Editing a minibinder against a DUF1572 domain-containing protein

The starting design is a 75-residue minibinder that lays two helices across a mostly helical surface of its target, a DUF1572 domain-containing protein.

Target sequence: MPGKDPSLRAEFIAQARHLLLRHHLPRIERCVNMLSETEVWWRPNPQSNSVGNLLLHLEGNVRQWIISGLGGAADSRHRDLEFSEQGPLPQAEILARLRKTVRGAAGVLSRLSTAKLLRQYQIQKFRVTGLEAVFHVTEHFAFHAGQIIYATKSLRREDLGFTRLPGEKRTPKNRLPAF

Starting design: DDDDDKELDKQFAYLLLRRVIRRFRRALSSDGDDDDAEAAAQTLFVLPKFFLIVMKYAADNMDDDDLEKLIALAS

The two are predicted to dock like this:
Amino acid sequence: MPGKDPSLRAEFIAQARHLLLRHHLPRIERCVNMLSETEVWWRPNPQSNSVGNLLLHLEGNVRQWIISGLGGAADSRHRDLEFSEQGPLPQAEILARLRKTVRGAAGVLSRLSTAKLLRQYQIQKFRVTGLEAVFHVTEHFAFHAGQIIYATKSLRREDLGFTRLPGEKRTPKNRLPAF
Amino acid sequence: DDDDDKELDKQFAYLLLRRVIRRFRRALSSDGDDDDAEAAAQTLFVLPKFFLIVMKYAADNMDDDDLEKLIALAS
């Protein structure tokens, strides 16, 4: 019977694709587009990641786990460089690369059968099923999207000035040392 | 064949639910600081989506014995 309810695999894949392409990526892009280049590479302290680091990290994770791990492309990821990068690098180029990688991953996802999702793969240091890899990437993307949203909201909360009085003009807030 | 596909779908459902439960428990047991609260919220936005997919499948496709096994994973 054509047009029956989609299979469990199809619903799982459609949900994962939707969360990556239609939910979290657009929210990440909106946040990053509100930030200056300096703000994208700013770190709250030396042990913390910038938004720029998180963008590189998301692109690397999606590429390694989905495009390489499940899709079979060569794995050229250099994870340590995602966290050591300090910029400046143009955020528009990083976003374009992330978007391209998420679109490519969504293509790989659409071609996965139930049998391929139940197979085991070697990805990074882990032996995982395809289901676990897709779940991991979807959840990982959401987690770091939340960190990007938080960083963006923190900067905007300071700009809105919890202490502004009625009629008082907006004043610059100290958002970074020496900045 | 149809019987093999049903077994693969049940296997898929058990694995998906186990993953959702494990991740949910991990998220609830974390003593994250305030700057991770939004990250946790986005993770908790994802987990119910996959949970509902597996529970819909179970309601439509599993007998009482299968459901008891699936529910035991959620406990």

The binder's first helix crosses target F12, L118, L131 and F135, and its R23 forms a salt bridge with target E139. The second helix runs from target K153, past F143 and L19, to L8. All structures and changes in binding here come from computation, and none from measurement. Each design is compared with its parent, the best design so far, and edits always name binder residues.

Problem 1. In the first helix, binder L16 rests against target F12, L131 and F135, and binder R19 against F135. In the second, binder K56 grazes target E11 and binder Y57 meets target L8. Is L16->F + R19->K + K56->P + Y57->F a gain, a loss or neutral for predicted binding?

Solution. A large loss. The binder cannot be placed reliably. Proline may break the second helix, though the other edits could share the blame.

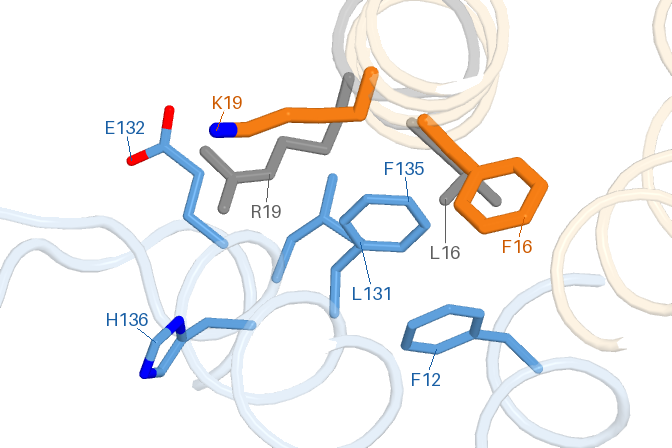
L16->F + R19->K near target F12, L131 and F135, with old side chains gray, new ones orange and target residues blue. Each close-up shows one of several predicted models, with close polar atoms joined by dashes; only those that persist from model to model count as bonds in the text.

Problem 2. Binder F12 sits among target L8, F12, L117, L118 and L131, while binder I53 touches target E11 and Q15. Should we expect F12->M + I53->V to leave binding intact, or change it?

Solution. Expect a change for the better, making this the parent. M12 gives up target L118 but adds R9 and T114, V53 adds target F12, and binder K49 reaches target L19. Flexible methionine and smaller valine may let the helices settle more snugly, but neither is tested alone.

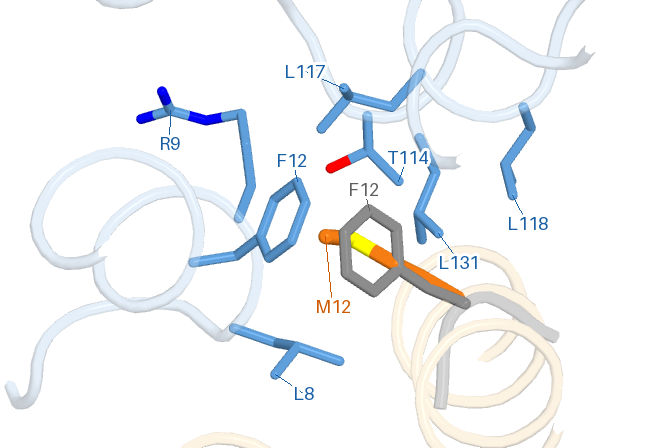
F12->M among target L8, R9, F12, T114, L117, L118 and L131.

Problem 3. Binder L16 faces target F12, L131 and F135, and binder E38, early in the second helix, lies against target G146 and I149. How does predicted affinity respond to L16->F + E38->P?

Solution. It falls sharply. The binder shifts: F16 loses target L131, P38 moves to target E139 and F143, and binder L8 and V20 lose their hold on target L118 and F135. A bulky ring, a proline-strained helix or both may displace it.

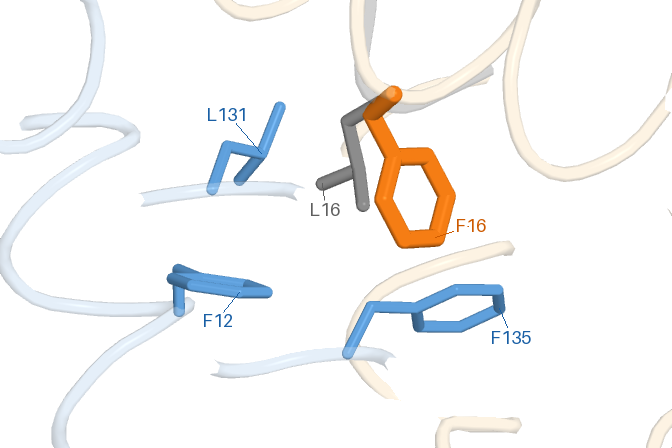
L16->F beside target F12, L131 and F135.

Problem 4. Binder F50, in the second helix, nestles among target F12, Q15, A16, L19, F135 and T138, and binder Y57 touches target L8. Does F50->Q + Y57->W impair predicted binding?

Solution. Yes, severely, and no dependable complex emerges. Polar glutamine probably suits this largely hydrophobic pocket poorly, although the larger tryptophan may contribute.

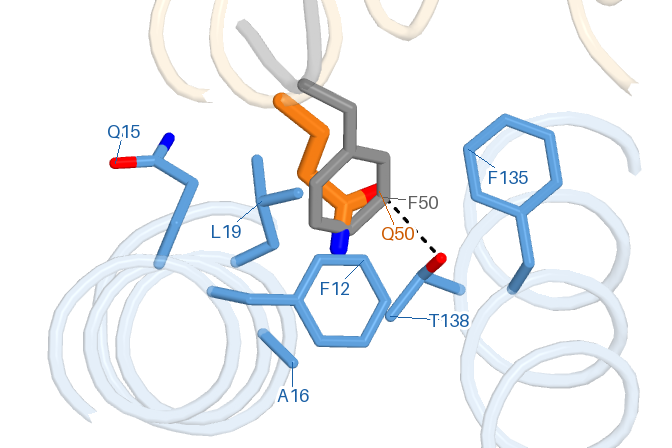
F50->Q among target F12, Q15, A16, L19, F135 and T138.

Problem 5. Binder Q42 hydrogen-bonds to target H24 and lies along A142, G146 and I149, while binder F50 occupies the pocket just described. Is Q42->N + F50->A a predicted gain, a loss or neutral?

Solution. A large loss, with the binder's position unresolved. Alanine would leave the pocket mostly empty, and the shorter asparagine may not reach target H24.

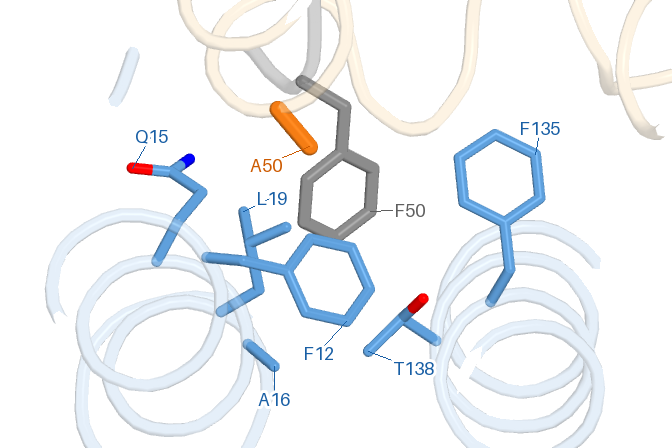
F50->A with target F12, L19, F135 and T138.

Problem 6. Binder E38 touches target G146 and I149, and binder T43 touches target E139. Should we expect E38->A + T43->V to preserve binding, or change it?

Solution. Predicted binding improves, and this becomes the parent. A38 now meets target Y150 and V43 meets target F143, while binder Q42 lets go of target I149. Small nonpolar side chains plausibly suit these aromatic rings, though the credit cannot be divided.

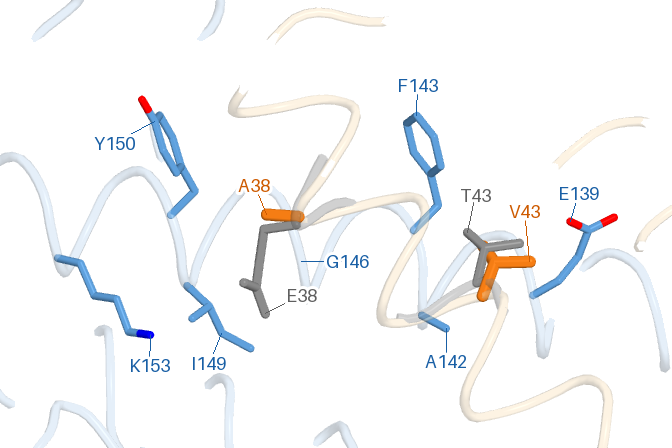
E38->A + T43->V near target E139, F143, G146, I149 and Y150.

Problem 7. In the second helix, binder A39 leans on target F143 and binder L47 on target F135. What happens to predicted affinity with A39->R + L47->Q?

Solution. It drops steeply, leaving no trustworthy arrangement. Arginine may be too large for its site, and glutamine brings a polar group to a hydrophobic contact.

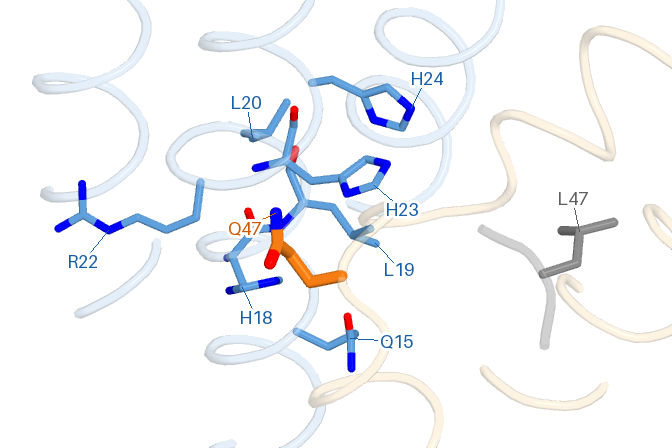
L47->Q laid onto the parent's pose, with target Q15, L19, H23 and H24.

Problem 8. Binder D5, in the first helix, has no lasting contact with the target, while binder D34, in the second, touches target Y150. Does D5->E + D34->E impair predicted binding?

Solution. No, it stays about the same, and the parent is kept. E34 adds a hydrogen bond to target Y150 without evident benefit, perhaps because water competes for it.

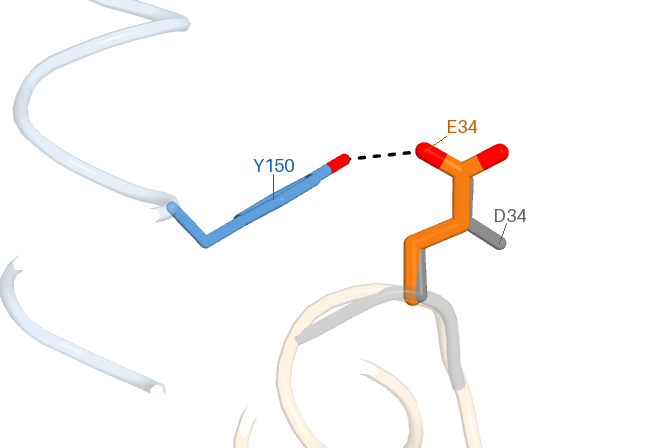
D34->E beside target Y150.

Problem 9. Binder L16 contacts target F12, L131 and F135, and binder V53 contacts target E11, F12 and Q15. Binder D35 meets target Y150, and binder D36 brushes target Q147. Is L16->Y + D35->V + D36->L + V53->E a gain, a loss or neutral for modelled binding?

Solution. A large loss, with no credible placement. Tyrosine may crowd the leucine's site, and E53 would bring a negative charge close to target E11.

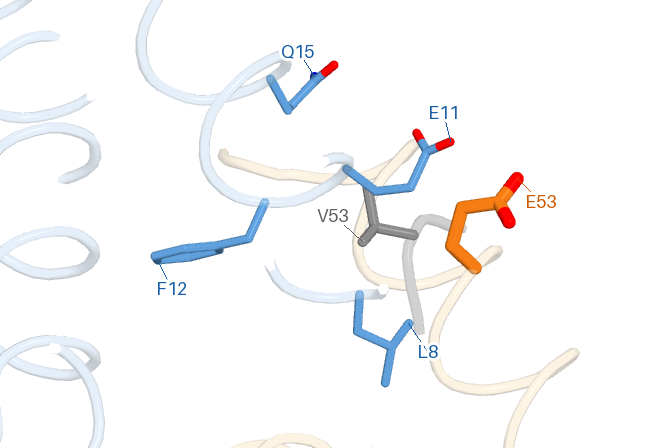
V53->E near target L8, E11, F12 and Q15.

Problem 10. Binder V20 rests on target F135, and binder F45 on target L19 and H23. Should we expect V20->R + F45->Y to leave binding intact, or change it?

Solution. Expect a change much for the worse. The complex is too uncertain to read, but arginine's charge or tyrosine's hydroxyl may be costly to bury where nonpolar side chains sat.

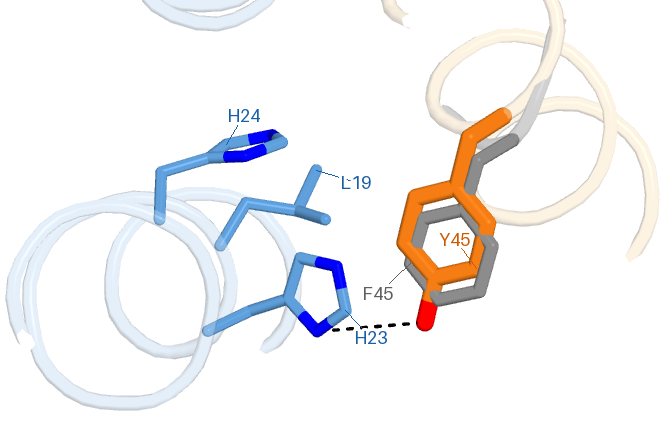
F45->Y beside target L19, H23 and H24.

Problem 11. Binder D9 skims target L8 and T114. Binder D34 and A39 meet target Y150 and F143 respectively, and binder F50 fills its pocket. How does predicted affinity move with D9->Y + D34->E + A39->V + F50->L?

Solution. It falls a long way, and the binder finds no clear seat. D34->E was tolerated earlier, so suspicion rests on the others: leucine may underfill the pocket, and valine or tyrosine may crowd the target.

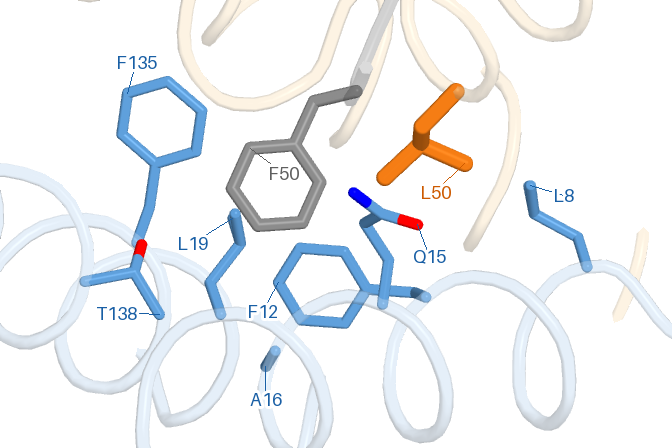
F50->L among target F12, A16, L19, F135 and T138.

Problem 12. Binder D9 lightly touches target L8 and T114, binder R19 and D35 meet target F135 and Y150 respectively, and binder V53 meets target E11, F12 and Q15. Does D9->A + R19->G + D35->S + V53->I impair predicted binding?

Solution. Yes, greatly. The binder moves, G19 loses target F135, and binder I53 and L16 both lose target F12. Binder M12 also leaves target R9 and L117. Glycine removes a long side chain and may loosen the first helix, while isoleucine undoes part of an earlier improving pair.

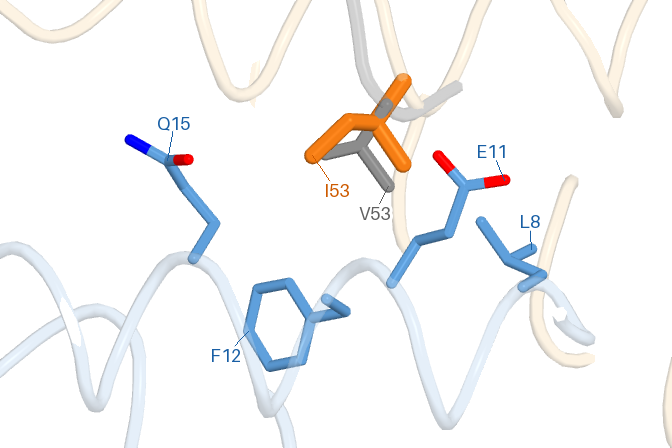
V53->I near target L8, E11, F12 and Q15.

Problem 13. Binder M12 lies among target L8, R9, F12, T114, L117 and L131, and binder L15 just reaches target L118. Is M12->E + L15->F a predicted gain, a loss or neutral?

Solution. A large loss, without a reliable structure. Burying glutamate among mostly hydrophobic neighbours is a likely cause, though the added ring may also interfere.

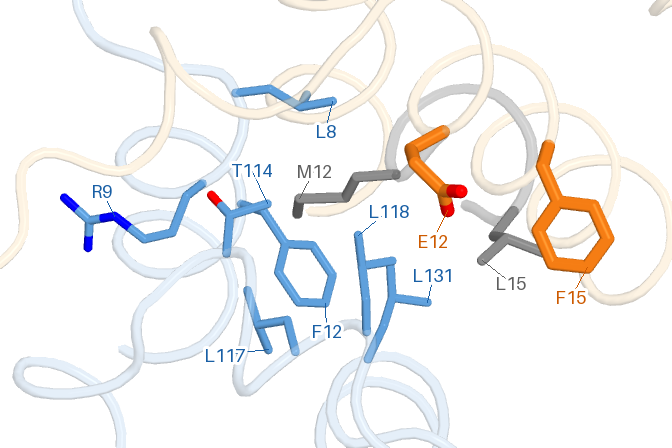
M12->E + L15->F laid onto the parent's pose, near target L8, F12, L117, L118 and L131.

Problem 14. Binder R19 touches target F135, binder A38 touches target Y150, and binder K49 lies along target Q15 and L19, next to binder F50 in its pocket. Should we expect R19->A + A38->L + K49->L + F50->P to preserve binding, or change it?

Solution. Predicted binding becomes far worse, and the binder's placement is uncertain. Proline is the leading suspect because it removes the pocket's ring and can kink the helix.

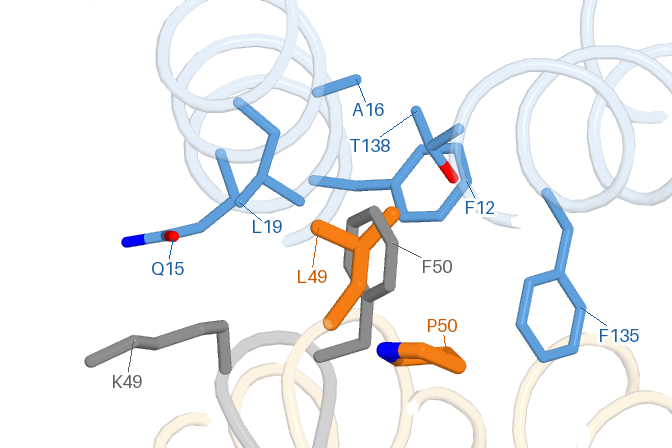
F50->P + K49->L near target F12, Q15, L19 and F135.

Problem 15. Binder D9 grazes target L8 and T114, and binder A38 sits against target Y150. What does D9->A + A38->Q do to predicted affinity?

Solution. It falls sharply, and no dependable contacts remain to explain why. Glutamine may fit poorly beside target Y150, but earlier parents accommodate the similarly sized glutamate, so losing binder D9 may matter too.

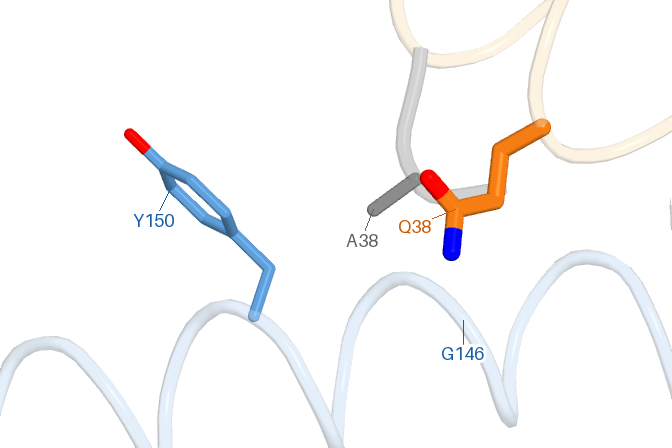
A38->Q laid onto the parent's pose, beside target G146 and Y150.

Problem 16. Binder D5 has no regular partner, binder D34 and D35 touch target Y150, and binder A39 touches target F143. Does D5->E + D34->E + D35->S + A39->G impair predicted binding?

Solution. No, it improves it, and this becomes the parent. E34 hydrogen-bonds to target Y150, and binder S35 and D36 hydrogen-bond to target Q147. D36 also reaches target F143, which G39 only brushes. Since the first two edits were neutral together, the gain probably involves S35, G39 or both, whose small size may let the helix approach more closely.

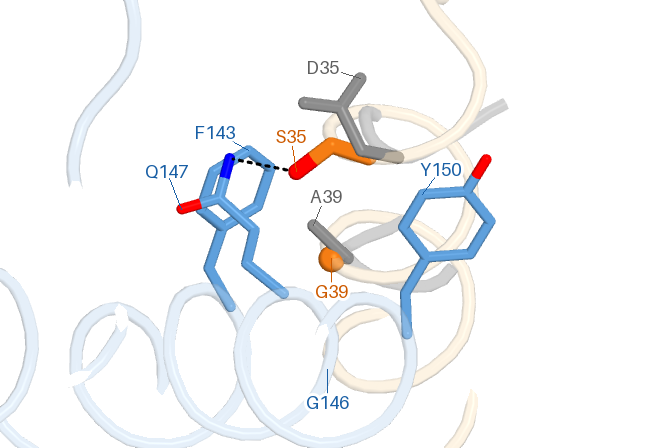
A39->G + D35->S near target F143, G146, Q147 and Y150.

Problem 17. Binder D9 skims target L8 and T114, binder L16 meets target F12, L131 and F135, binder V20 meets target F135, and binder V53 meets target E11, F12 and Q15. Is D9->E + L16->I + V20->A + V53->H a gain, a loss or neutral for predicted binding?

Solution. A large loss. The binder slides, and E9 and H53 hydrogen-bond to the backbone of target L8 and P6 respectively. However, I16 loses target F12, and binder A20 and R23 lose target F135. The new polar contacts apparently cannot repay the lost packing.

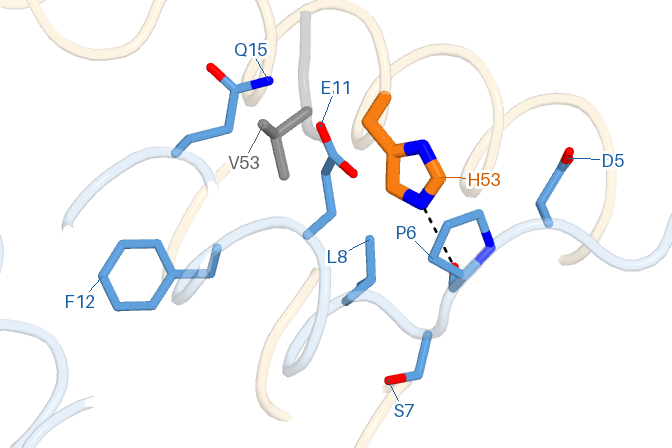
V53->H near target P6, L8, E11, F12 and Q15.

Problem 18. Binder L16 covers target F12, L131 and F135, while binder R23 lies on target F135 and pairs with E139. Should we expect L16->D + R23->A to leave binding intact, or change it?

Solution. Expect much weaker binding, with no convincing complex. Aspartate would put charge into a hydrophobic patch and alanine removes a salt bridge, so either could be responsible.

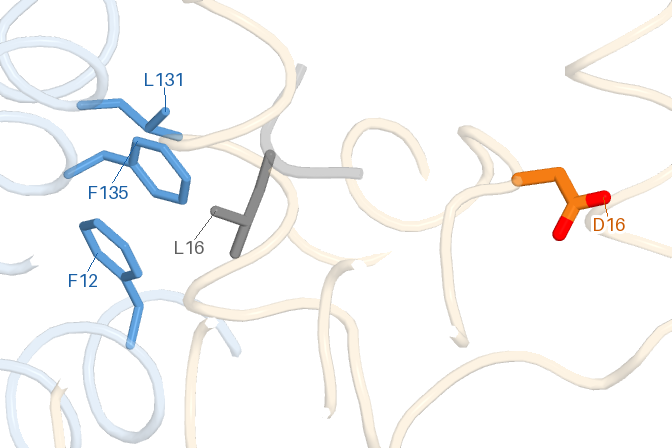
L16->D laid onto the parent's pose, beside target F12, L131 and F135.

The best design overall comes from Problem 16 and is predicted to bind far better than the start. It carries D5->E + F12->M + D34->E + D35->S + E38->A + A39->G + T43->V + I53->V.

Final design: DDDDEKELDKQMAYLLLRRVIRRFRRALSSDGDESDAAGAAQVLFVLPKFFLVVMKYAADNMDDDDLEKLIALAS

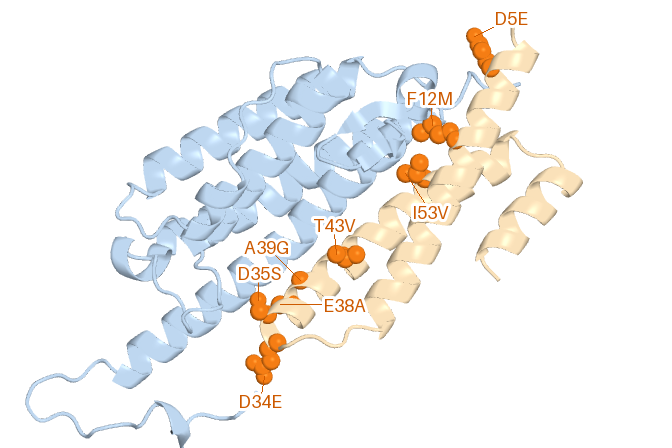
The final complex, with the target pale blue, the binder pale orange and side chains that differ from the start as orange spheres.

The predictions favor a closely fitted hydrophobic core over target F12, L19, L131 and F135, although every design combines edits, so individual preferences remain inferences. On the binder, that means phenylalanine at 50, leucine at 16, flexible methionine at 12 and compact valine at 53, supported by nonpolar V20, F45 and L47. Binder R19 and R23 lay long side chains over target F135, with R23 pairing with target E139, and binder Q42 hydrogen-bonds to target H24.

Near target F143, Q147 and Y150, the predictions favor small binder residues: serine at 35, alanine at 38, glycine at 39 and valine at 43. They disfavor designs that put charged or polar groups into the core, shrink binder F50, add bulk at binder positions 16 or 39, place proline in the second helix, or trade hydrophobic packing for hydrogen bonds at the rim.